An isoleucine on one helix of our target, a Fido domain-containing protein from Latilactobacillus fuchuensis, draws side chains from two helices of a 67-residue minibinder. All structures and outcomes here are computed, and none has been measured.

Target: MTQENQTVQLVFPEKLKFVVEVADTTLFDEPQYPTMASKAGILFIKIIKGHIFSDGNKRTAVATMSIFLNMNHYQLTFTQSELTEFAIQVAKTDNAQLDYQQIYTIIENHLAPLNK

Starting binder: SMTLKERYKEGVEKIFEKMGVEDEELLNEILEIIDDAEEEDPSLLFKIILKFAIRQKKEDGEEDENN

Co-folded model of the target and the binder:
């Protein structure tokens, strides 16, 4: 009804902080997410599947992934409808069936340098 | 080449356009967050995303709790 009665809340604030930091995580001096697609992909997956907000997790995951890539000199080449459908498919896939490498490959195939 | 803050600004503007987000007040608030930040603020992405997410309208049924 009114904005006063409907707010998107940060349900798990530590999850959001962790998600933002995870893309640069190293283990034994090796990056856990060595490619740009894997960094963007893990941010995207963690926001969608982590239920970090009470609402808007798909939209927020898309925005996060896109902004992260732009700040790193890349842009997504999905159309608006392709990006929406990609997010829906990831959100609807059971966690046990989620194929992280396939998701990274899809993202990698939709990357271009920012100045294109 | 572009500075980090300039890349953030361009990225926010592009995703608003691509997603069809027409909330100019939100856009301006996020751009102001970027302008106010130090050039190498390590938490800037977090601040931008938090502002964006808090502003999103509640949409029942789009957030599925799988598993």

That isoleucine is the target's I67. Each design mutates the parent, the best binder so far, initially this starting sequence.

## L45Y

The binder's L45, in helix 3, rests against target I67 and F68. How should we classify predicted binding after L45Y: increased, decreased or unchanged? Sharply decreased. No reliable pose emerges, perhaps because tyrosine is too bulky and polar for this hydrophobic spot.

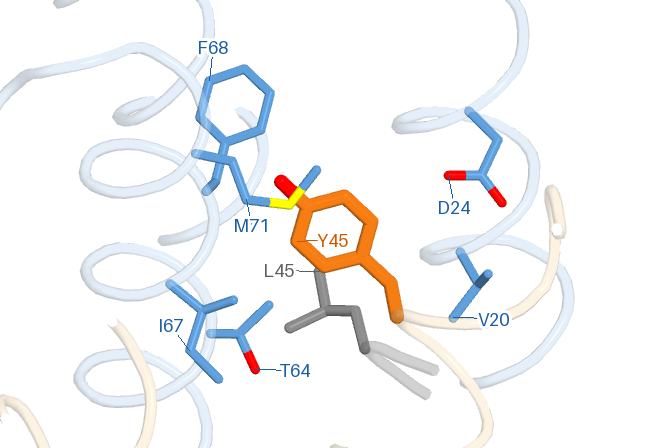
L45Y near target I67, F68 and M71, with the old side chain gray, the new one orange and target residues blue. Dashes in these pictures mark polar contacts in a single prediction; only those that persist from model to model count as bonds in the text.

## M19F and E59K

In binder helix 1, M19 lies against target R59, V62 and A63, and its backbone hydrogen-bonds to Q80. The binder's E59 has no steady contact. Is M19F with E59K harmful or helpful? Harmful, the prediction suggests, and the pose becomes uncertain. A rigid ring may fit less well than flexible methionine, but we cannot separate that from the charge reversal.

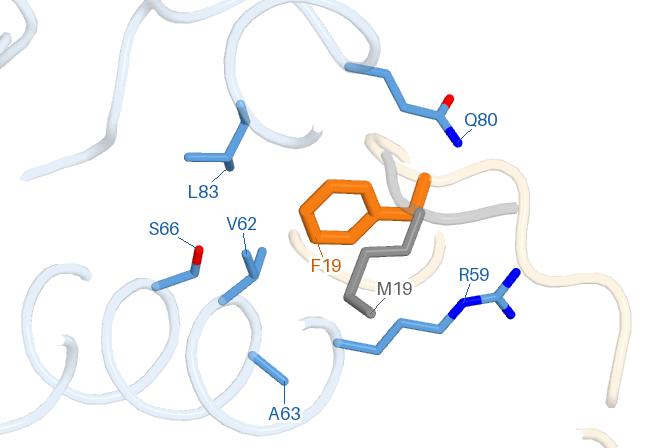
M19F beside target R59, V62, A63 and Q80.

## A53P

The binder's A53, in helix 3, touches target F53 and T60. Does A53P cost us predicted binding? Yes, a great deal, and the model cannot settle on a pose. Proline lacks a backbone amide hydrogen and probably distorts the helix.

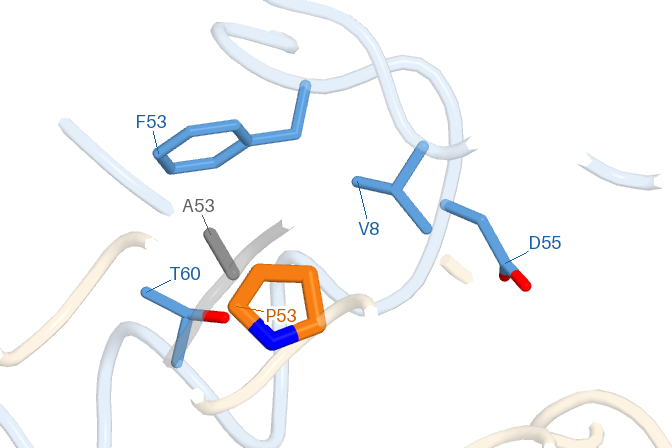
A53P beside target F53 and T60.

## R7K

In binder helix 1, R7 leans on target M71 and H73 and hydrogen-bonds to M71's backbone. Would swapping the parent for R7K improve our hit? No, a predicted setback, with no dependable pose. Lysine keeps the charge, so arginine's broad, flat tip may be what matters.

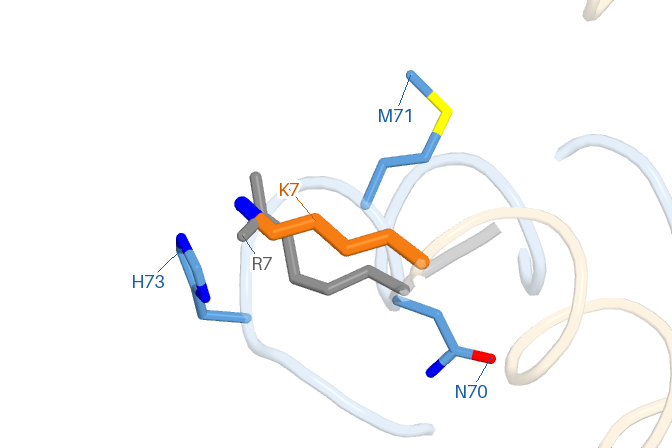
R7K near target N70, M71 and H73.

## L45V

We return to the binder's L45, against target I67 and F68. Might L45V make a weaker binder? Yes, far weaker in the prediction, again without a trustworthy pose. Valine is shorter and less suited to helices; with tyrosine also faring badly, the site seems to select for leucine's size and shape.

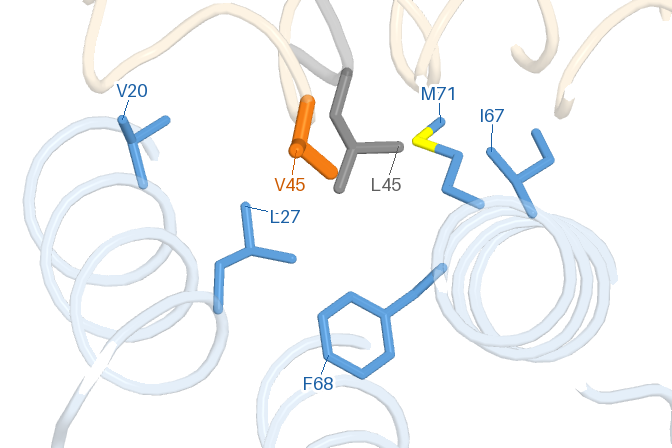
L45V near target I67, F68 and M71.

## E62W

The binder's E62, in a loop, only grazes target K58. Would E62W make the binder better? Probably, yes, by the prediction. The pose shifts, and W62 lies against target K58, R59, V62 and T84, its backbone hydrogen-bonding to K58. The broad ring plausibly covers nonpolar surface, including the stems of those basic side chains. This design becomes the parent.

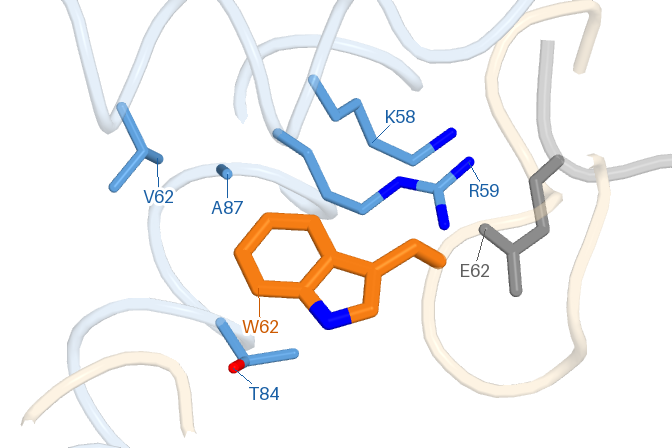
E62W with target K58, R59, V62 and T84, the old binder laid onto the new pose.

## A53G

The binder's A53 still meets target F53 and T60. With A53G, is predicted binding increased, decreased or unchanged? Increased. Glycine itself only brushes the target, but binder F46, L50 and I54 gain contacts with target K17, L16 and F53 respectively, while two contacts elsewhere go. Removing the methyl may let helix 3 settle closer. We carry G53 forward.

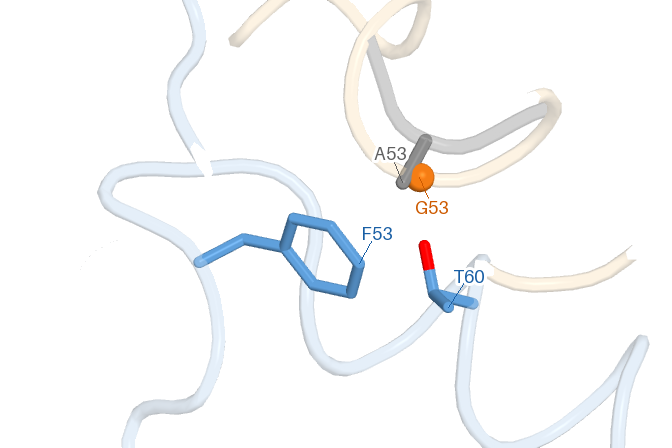
A53G beside target F53 and T60.

## M19Y

The binder's M19 now touches target R59 and V62, its backbone bonded to Q80. Is M19Y helpful or harmful? Very harmful, apparently, for predicted binding. The pose shifts, tyrosine turns to target Q80 and L83, and binder K14 and K18 lose hydrogen bonds to Q75, F78 and Q80. The ring seems to dislodge helix 1, consistent with the earlier phenylalanine design.

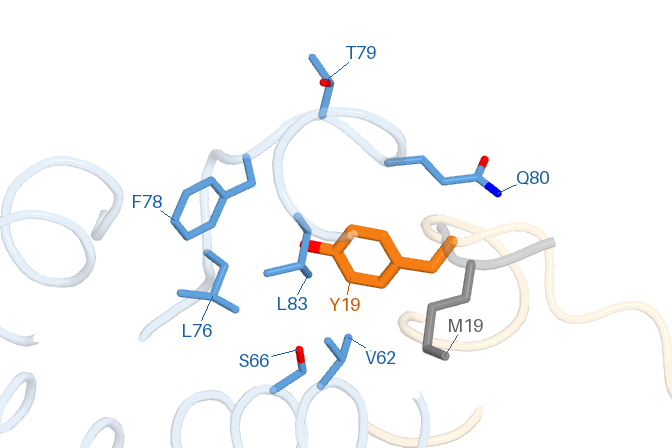
M19Y among target V62, F78, Q80 and L83.

## K58R

The binder's K58, in helix 3, touches target D55 and hydrogen-bonds to it through the backbone. Does K58R cost anything? No, predicted binding holds. Arginine keeps the contact without the hydrogen bond, so either basic residue seems acceptable. The parent stays.

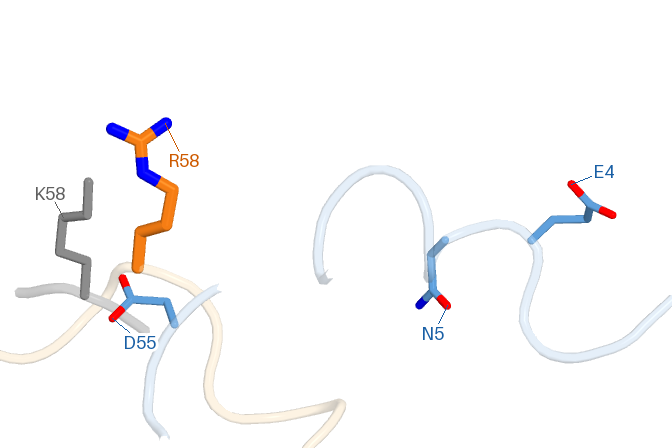
K58R near target E4, N5 and D55.

## L50R

In binder helix 3, L50 meets target L10 and L16. Would trading the parent for L50R improve matters? No, the model calls it a lateral change. Arginine keeps L10 and loses L16, with small gains and losses elsewhere. Its long stem may stand in for leucine while the charge reaches water.

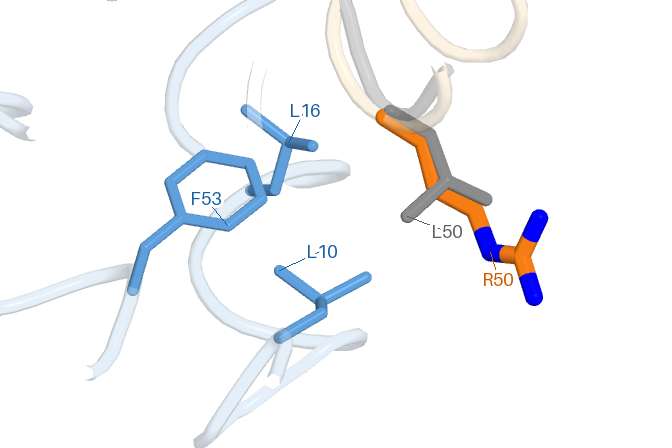
L50R near target L10, L16 and F53.

## D60E

The binder's D60, in helix 3, has no steady target contact. Does D60E weaken the binder? Not weaker, just equivalent in the prediction. Glutamate finds no lasting partner either, so the extra length seems immaterial.

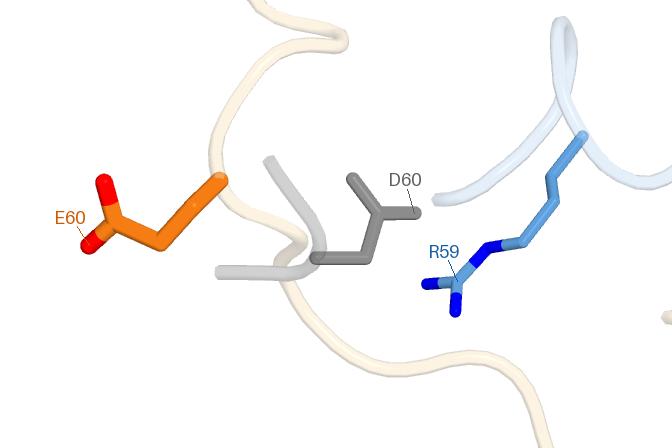
D60E near target R59.

## R7F

The binder's R7 still touches target M71 and H73, bonding to M71's backbone. Would R7F make a better binder? The prediction says it probably would. Phenylalanine gives up the hydrogen bond and sits against target H73 and L114. Contacts shuffle elsewhere, with binder L44 reaching target M71 and K18 bonding to L76's backbone. Together with the lysine design, this suggests a flat surface counts for more than charge here. F7 joins the parent.

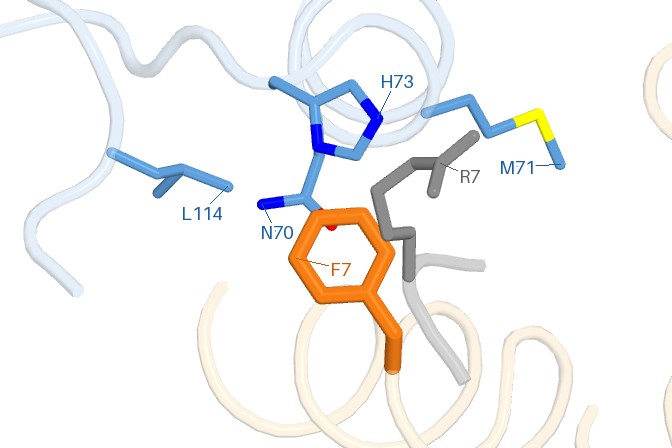
R7F among target N70, M71, H73 and L114.

## L50D

The binder's L50 now touches only target L16. Where does L50D leave predicted binding: up, down or unchanged? Far down, with no credible pose. Unlike arginine, short aspartate would probably hold its charge right against the hydrophobic patch, and it is a poor helix former.

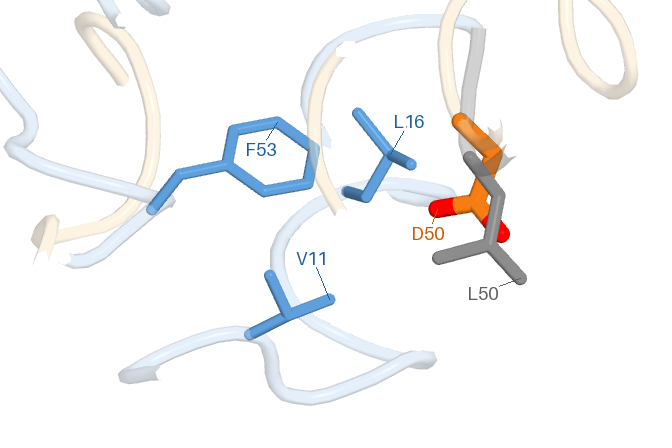
L50D near target V11, L16 and F53, the variant laid onto the earlier design's pose.

## I54L

In binder helix 3, I54 rests on target F53. Is I54L harmful or helpful? Neither, going by the model. Leucine keeps F53 and adds target Q9 and L10, yet these extra contacts bring no evident benefit.

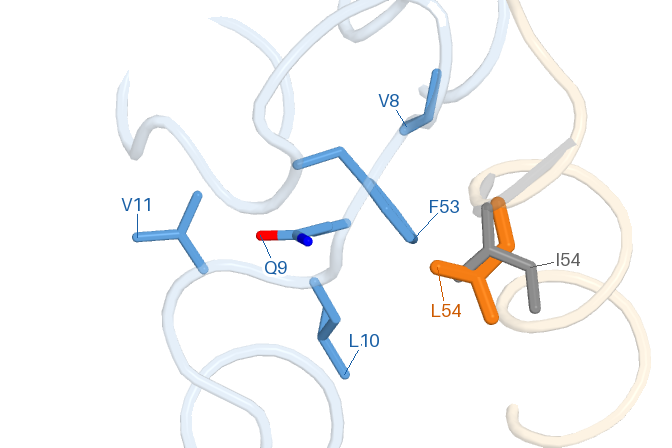
I54L near target Q9, L10 and F53.

## I54N

Again we take the binder's I54, on target F53. Do we pay for I54N? No, binding is expected to hold. Asparagine still touches F53, though a salt bridge between binder D60 and target R59 goes. Tolerance of a polar residue suggests a partly exposed position, and the parent keeps isoleucine.

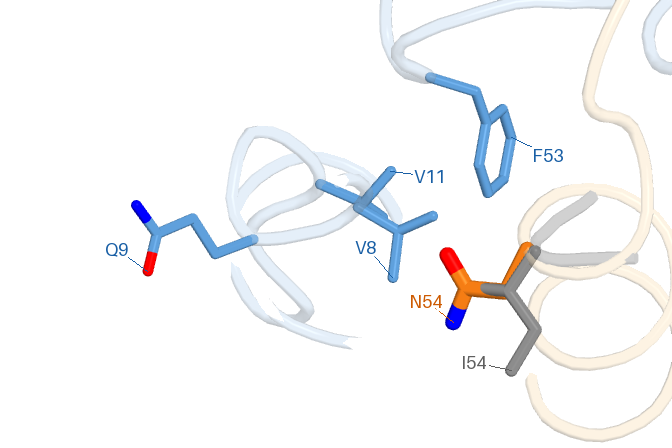
I54N near target V8, Q9 and F53.

## Q56K and W62D

The binder's Q56, in helix 3, hydrogen-bonds to target R59, while W62 covers target K58, R59, V62, T84 and A87. Would adopting Q56K with W62D improve our hit? No, a large predicted setback, leaving the pose unresolved. Lysine could repel R59, and aspartate removes the ring's surface; either or both may be responsible.

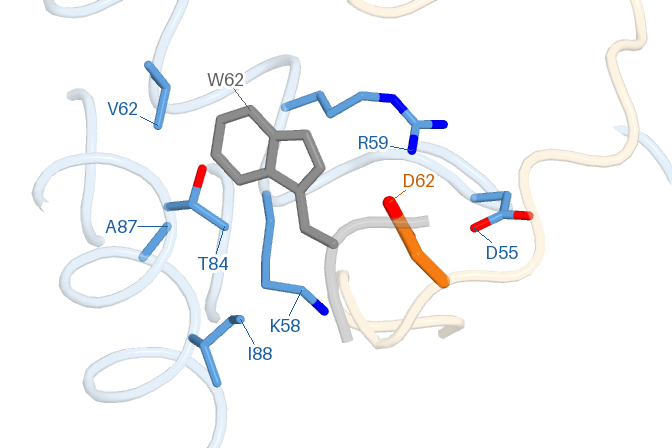
W62D near target K58, R59, V62 and T84, the variant laid onto the earlier design's pose.

## Y8L

In binder helix 1, Y8 lies against target M71. Might Y8L give a weaker binder? Yes, it is predicted to be weaker. Leucine keeps M71, but binder F7 loses target H73, I15 loses I67, and K18 moves from L76 toward Q80. The larger tyrosine may help seat the whole helix.

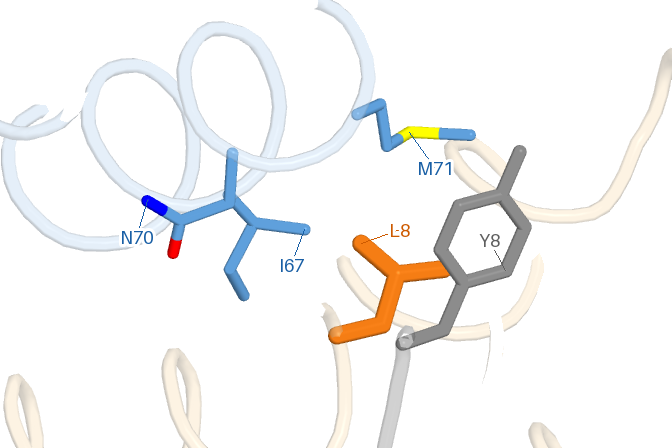
Y8L near target I67, N70 and M71.

## F46Y and K57A

In binder helix 3, F46 meets target P13, L16 and K17, while K57 skims target D55. Would F46Y with K57A make the binder better? Probably, yes, in the model. The pose shifts: Y46 lies against target L16, K17 and V20, and A57 brushes F53, S54 and D55. Binder F7 gains target N70, while I54 loses F53, W62 loses K58, and D60 loses its salt bridge. Tyrosine may suit a partly polar edge, or alanine may relieve crowding, but neither is tested alone. We keep both.

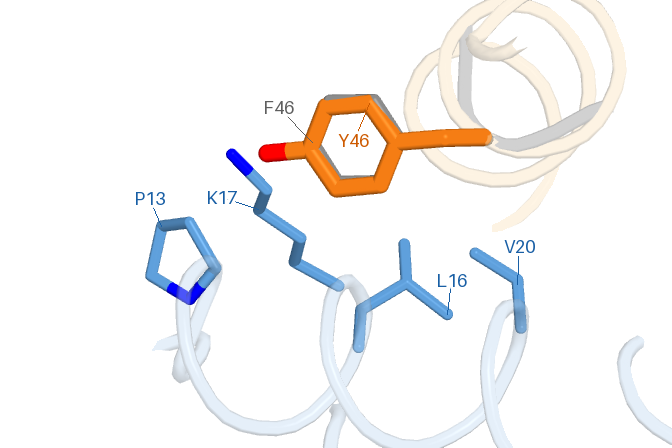
F46Y beside target P13, L16, K17 and V20.

## What the target asks for

That design is the best overall. It carries R7F, F46Y, A53G, K57A and E62W, and is predicted to bind far better than the start, with a confidently modelled interface.

Final binder: SMTLKEFYKEGVEKIFEKMGVEDEELLNEILEIIDDAEEEDPSLLYKIILKFGIRQAKEDGWEDENN

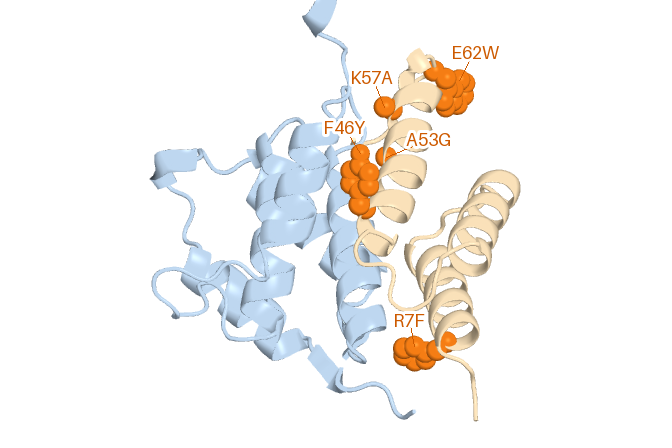
The final complex, target pale blue and binder pale orange, with side chains that differ from the start as orange spheres.

The predictions favor a hydrophobic core around target I67, supplied by binder V12, I15, L45 and I48, with I49 and F52 continuing along target T64, A63 and T60. They favor leucine at binder position 45, flexible methionine at 19, aromatic rings at 7 and 8 near target H73 and M71, and glycine at 53. Tyrosine at 46 and alanine at 57 are supported only together. Tryptophan at 62 helps on arrival, though it is not among the final model's firm contacts. Polar anchors come from binder K18, bonding to the backbone of target L76 and F78, and binder Q56, bonding to target R59.

Binder positions 54, 58 and 60 tolerate the mutations tried, and 50 accepts arginine. The predictions disfavor lysine at 7, leucine at 8, a bulky ring at 19, tyrosine or valine at 45, aspartate at 50, proline at 53, and lysine at 56 paired with aspartate at 62.